Interviewer: The target is a DUF1828 domain-containing protein from Actinomycetota, and the binder is a nanobody.

Target sequence: MTDTSDGPFAAFEDSLMLRFDIRGSEGTRTHYITPFVTDGQRLYVFDEPSHDADAFTKMLLEQTVEISSRSTGDLRVVATGRLPREAEEHWARSACTAKFLYDQALQDLAQLGPLVVLGT

Starting nanobody: QGQLVESGGGLVQPGGSLRLSCADAGSMFSENIFGWYRQAPGKERELVARISSGGITKYADFVKGRFTISRDNAKSTLYLQMNSLKPEDTAMYYCAKYVIRSRFDLGEYWGQGTRVTVSA

Where does the nanobody sit?

Designer: On a site made largely of loops, including target residues D14, L16, M17, R70 and S71, with helical Y102 and D103 alongside. Numbering is sequential along each chain and follows no antibody scheme. All structures and effects on binding are computed predictions rather than measurements. Each step mutates the template, meaning the best design so far.

Interviewer: We begin with R50M, F104H and E108Y. Would swapping the starting design for this variant improve our hit?

Designer: No, it is a large predicted setback. In the template, R50 in CDR2 hydrogen-bonds to the backbone of target D14 and rests against L16. In CDR3, F104 meets target E48, while E108 lies against target M17 and R70. The variant cannot be placed reliably, and no single mutation can take the blame.

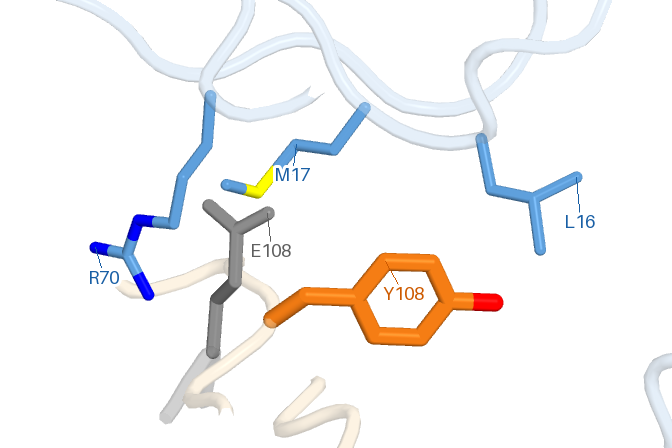
E108Y near target L16, M17 and R70, with the old side chain gray, the new one orange and target residues blue. Each close-up shows one of several predicted models, with close polar atoms joined by dashes; a bond that most other predictions lack is treated as absent in the text.

Interviewer: Is R50D tolerated without loss of affinity?

Designer: No, predicted affinity falls sharply, and no dependable pose emerges. A short, negative aspartate probably cannot replace arginine's hydrogen bond to the target backbone, and acidic D14 may repel it.

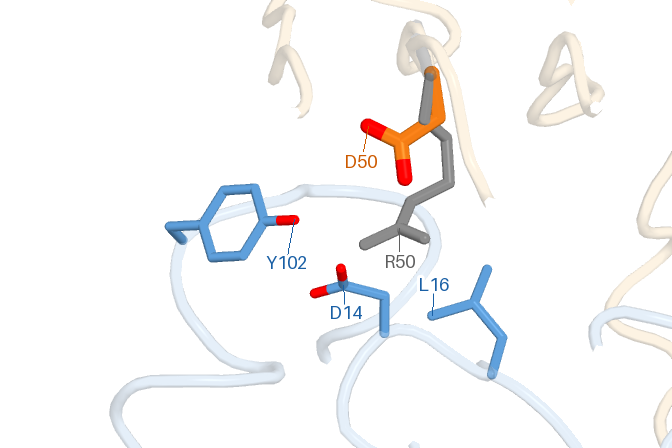
R50D laid onto the earlier design's pose, with target D14, L16 and Y102.

Interviewer: Up, down or flat: binding after S53N, R103M and F104L?

Designer: Down, in the prediction. R103 in CDR3 lies against target P35, E48 and L109 and hydrogen-bonds to the backbones of D47, L109 and Q111. Methionine merely grazes E48. Leucine at binder position 104 loses its hold on target E48, and CDR2 position 53 stays marginal. The whole pose also shifts, so the cause may extend beyond these side chains.

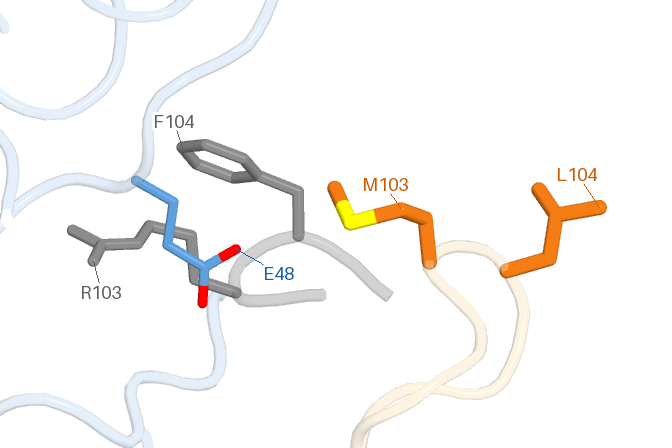
R103M and F104L near target E48, with the old binder laid onto the new pose.

Interviewer: Summarise the binding consequence of R50K with L106Y.

Designer: Reduced binding is predicted. Lysine keeps the positive charge but loses the hydrogen bond to target D14 and only brushes L16. Tyrosine at CDR3 position 106 keeps target M17 but loses T34. Charge alone may be insufficient at position 50, though either mutation could be responsible.

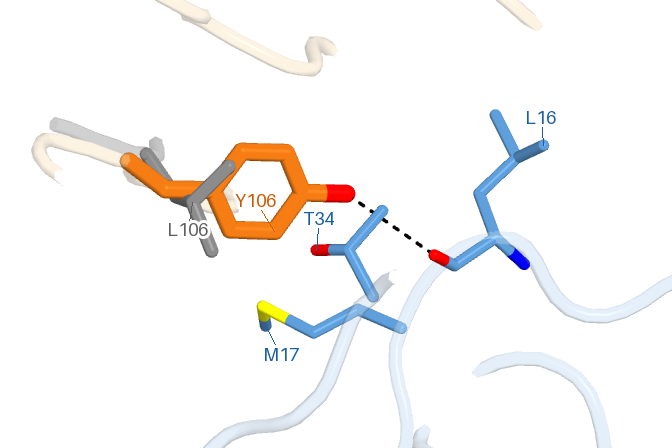
Binder mutation L106Y with target L16, M17 and T34.

Interviewer: Tighter or looser after G54E, R103P and L106F?

Designer: Tighter, as modelled, and all three enter the template. P103 trades arginine's contacts for a backbone hydrogen bond to target T34. F106 keeps target M17 and T34 and adds target Y32 and I33, while the unchanged F104 gains target P35 and D47. E54 in CDR2 makes no lasting contact. Proline may shape CDR3 so that its rings pack better, but the credit belongs to the set.

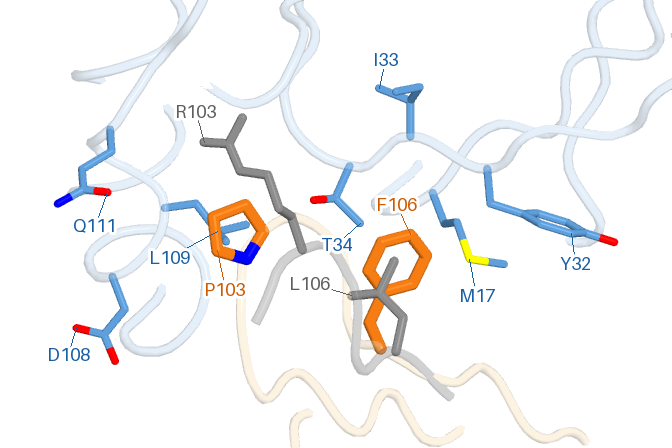
R103P and L106F with target M17, Y32, I33, T34, D108, L109 and Q111.

Interviewer: Would adding R50M and S53Y improve on that template?

Designer: No, the prediction is a setback. Methionine still touches target L16 but cannot make arginine's hydrogen bond to D14. Y53 packs against and hydrogen-bonds to target Q104, where serine has no stable contact. That gain apparently fails to offset the loss, though the mutations are not separated.

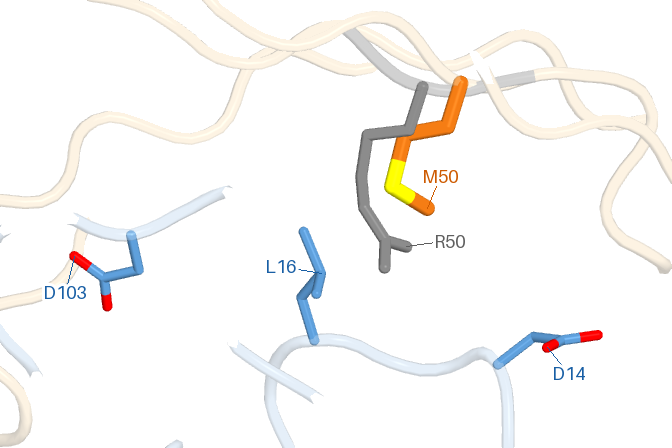
R50M with target D14, L16 and D103.

Interviewer: Is M28S tolerated without loss of affinity?

Designer: Yes, and predicted affinity even improves, so it joins the template. Neither side chain at this CDR1 position holds a contact with the target. Elsewhere, F104 picks up target P49. The effect may be indirect, since local contacts don't explain it.

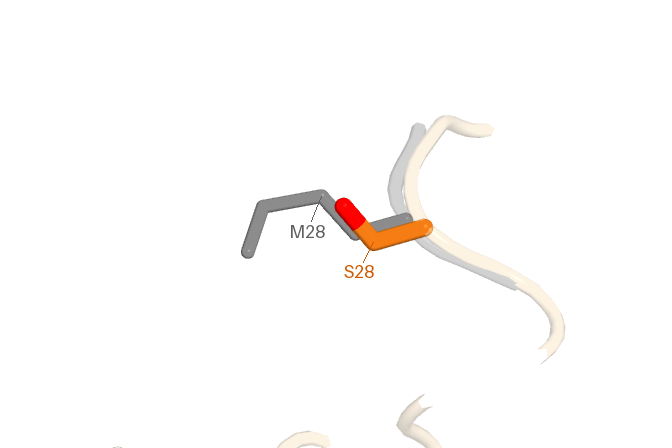
M28S, with no target residue close enough to be drawn.

Interviewer: Up, down or flat after S53L, K58Y and P103Y?

Designer: Predicted binding goes down. L53 gains contact with target A105, but at CDR2 position 58 a salt bridge to target D14 becomes a hydrogen bond. Y103 keeps target A110 and adds P35, L109 and L112, yet loses proline's backbone bond to T34. F104 also lets go of target P49. The added hydrophobic contact seems not to repay these losses.

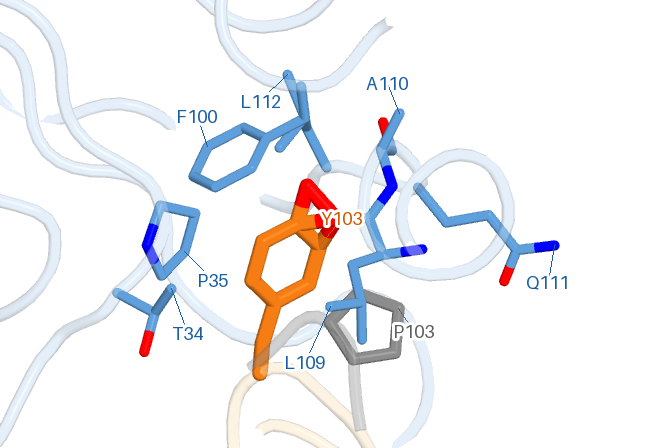
P103Y with target T34, P35, F100, L109, A110, Q111 and L112.

Interviewer: How would you summarise the effect of R50Y?

Designer: Greatly reduced binding in the prediction. Tyrosine keeps neither the bond to target D14 nor the packing against L16. This single mutation suggests that bulk cannot substitute for arginine's flexible reach and charged, hydrogen-bonding tip.

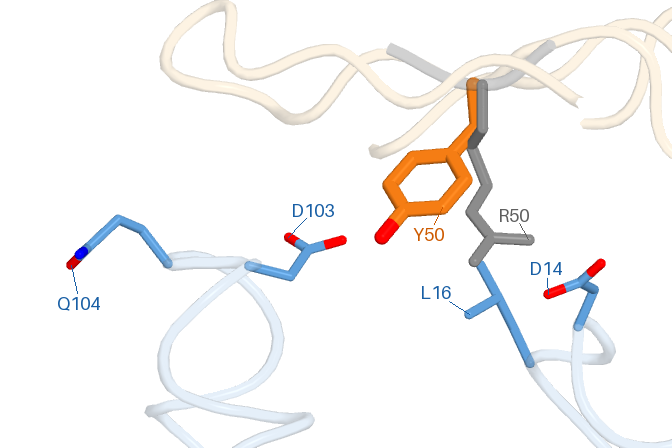
R50Y with target D14, L16, D103 and Q104.

Interviewer: Tighter or looser with I33T, F104H and E108L?

Designer: Much looser, by prediction. In the template, binder I33 in CDR1 skims target L16 and Q104, F104 nestles against target P35, D47, E48 and P49, and E108 meets target M17 and R70. The variant has no trustworthy pose, so I cannot say which contacts fail.

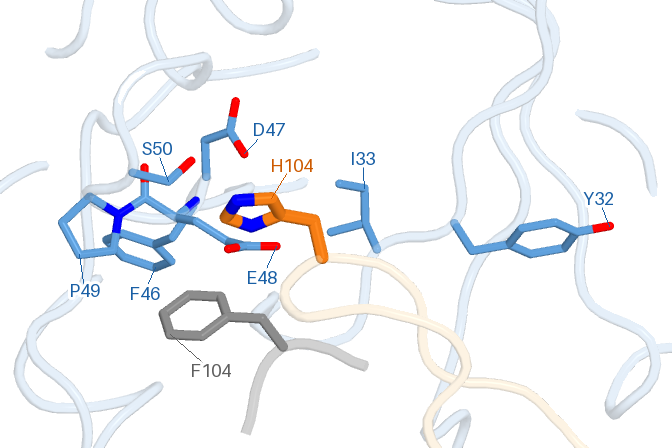
F104H laid onto the earlier design's pose, with target Y32, I33, F46, D47, E48, P49 and S50.

Interviewer: Would swapping the template for the E108R variant improve our hit?

Designer: No, it is a major predicted setback, with no reliable placement on the target. Glutamate sits against target M17 and R70, so reversing its charge plausibly sets two arginines against each other. The longer side chain may also fit poorly.

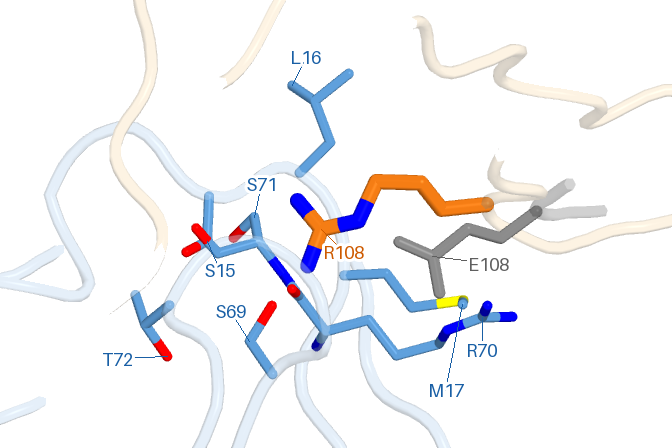
E108R laid onto the earlier design's pose, with target S15, L16, M17, S69, R70, S71 and T72.

Interviewer: Are E31K and S52N tolerated together?

Designer: Yes, with predicted affinity about unchanged, and the template stays as it is. Position 31 in CDR1 has no stable contact either way. In CDR2, S52 grazes target A105, whereas N52 hydrogen-bonds to the backbone of target Y102. Meanwhile, framework E44 loses its bond to the backbone of target L75, so gain and loss may cancel.

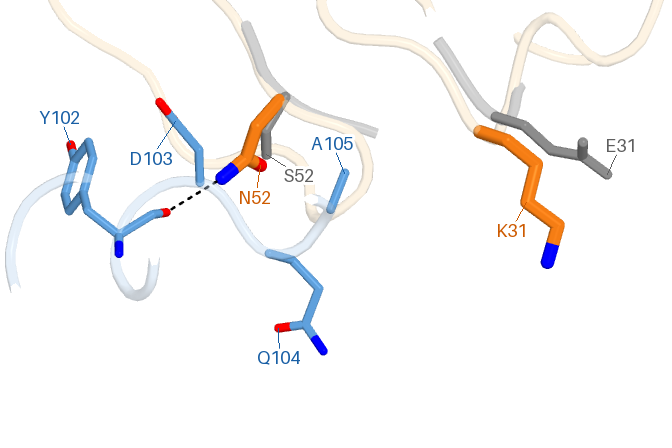
S52N and E31K, with target Y102, D103, Q104 and A105.

Interviewer: Up, down or flat when E31K comes with I56N?

Designer: Up, as computed, and both are carried forward. I56 in CDR2 only brushes target Y102, while asparagine packs against it and hydrogen-bonds to its backbone, a job well suited to an amide. K31 still has no lasting contact. That makes N56 the likelier contributor, though it is never tried alone.

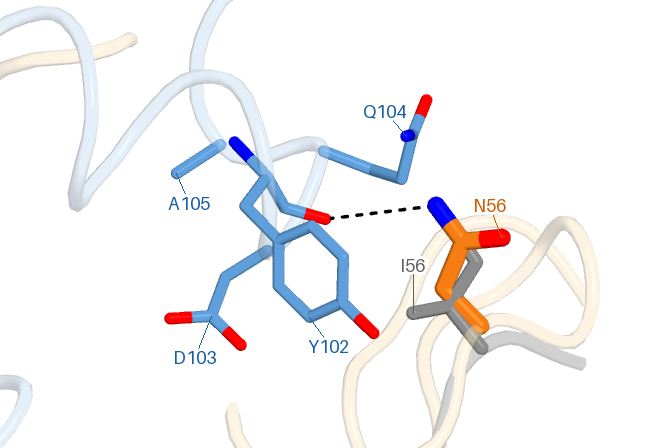
I56N with target Y102, D103, Q104 and A105.

Interviewer: Summarise what S52N, E54G and P103A do to binding.

Designer: They greatly reduce it in the prediction. Positions 52 and 54 make glancing contacts at most, before and after. P103 touches the target only lightly in this template, whereas A103 makes a backbone bond to target T34 and meets F100. These contacts don't explain the drop. Removing proline and introducing glycine might make the loops too flexible.

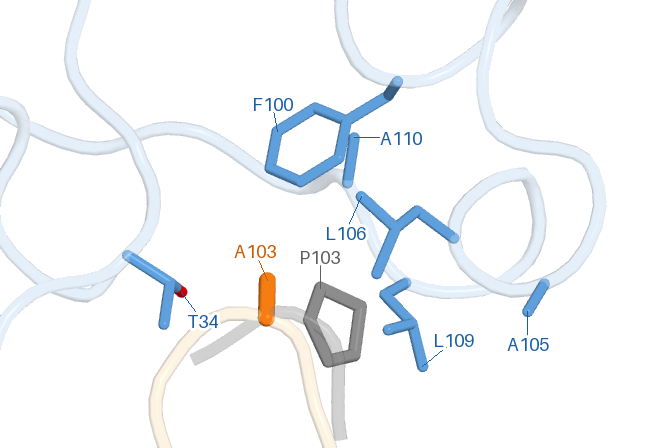
P103A with target T34, F100, A105, L106, L109 and A110.

Interviewer: Tighter or looser after E108D?

Designer: Much looser, as modelled. Aspartate keeps contact with target M17 and forms a salt bridge with R70, where glutamate packs against it. Binder F106 also gains contact with M17. The contacts offer no clear reason for the loss, but since the charge is unchanged, glutamate's extra length presumably matters.

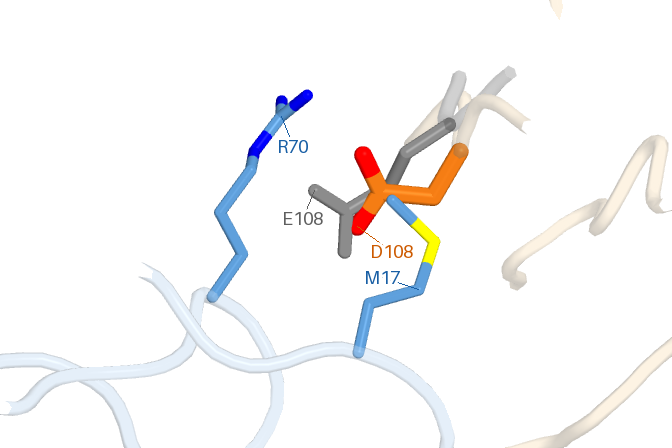
E108D with target M17 and R70.

Interviewer: Would the I33A variant improve on the template?

Designer: No, it is a large predicted setback. Binder I33 rests against target L16, and alanine loses that contact. Elsewhere, P103 and F106 gain some packing, but E108 comes off target R70, and framework R45 ends up near that same positive residue. Isoleucine's bulk may both cover L16 and help seat the nanobody.

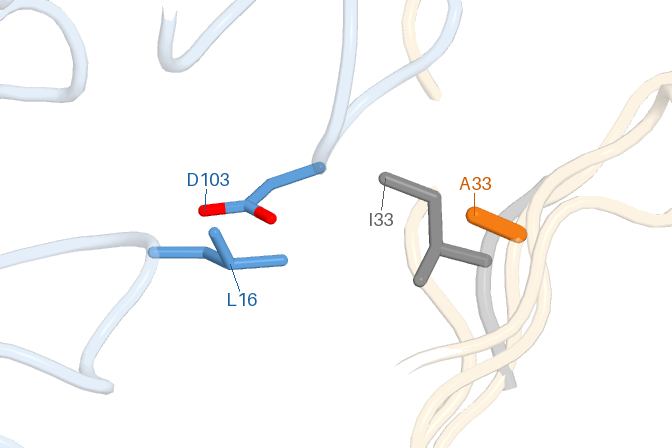
Binder mutation I33A with target L16 and D103.

Interviewer: Which design is best overall?

Designer: The one carrying M28S, E31K, G54E, I56N, R103P and L106F. Its predicted binding is far better than the starting design's, and its interface is modelled with confidence.

Final nanobody: QGQLVESGGGLVQPGGSLRLSCADAGSSFSKNIFGWYRQAPGKERELVARISSEGNTKYADFVKGRFTISRDNAKSTLYLQMNSLKPEDTAMYYCAKYVIRSPFDFGEYWGQGTRVTVSA

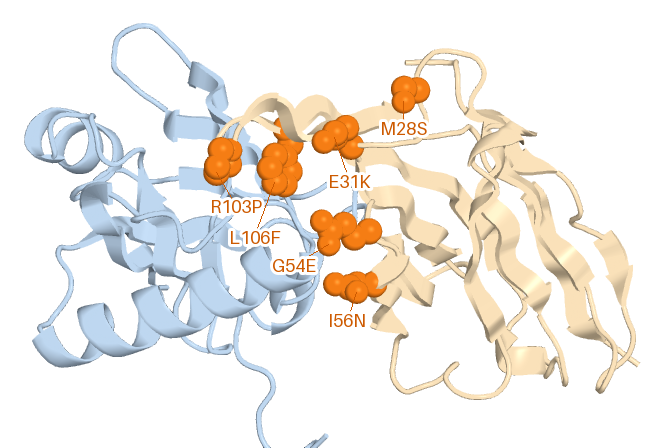
The final complex, with the target pale blue, the binder pale orange and side chains that differ from the start as orange spheres.

Interviewer: What does this target want from a binder?

Designer: Around target D14 and L16, the predictions favor positive charge beside hydrophobic packing. In the final design, R50 bonds to the D14 backbone and forms a salt bridge with target D103, K58 pairs with D14, and binder I33 and Y98 cover L16. A small amide at position 56 appears to suit target Y102.

In CDR3, they favor proline at 103 together with two phenylalanines: F104 against target P35, D47, E48, P49 and L112, and F106 against target T34 and F100. Beside target M17 and R70, glutamate is the preferred residue among those tried at 108. Framework Y37, R45 and W110 cover the target loop around S71, although no step tests them.

The predictions argue against replacing R50, trimming binder I33 to alanine, and shortening or reversing the charge of E108. They favor keeping these anchors intact, because an extra contact elsewhere does not reliably make up for disturbing them.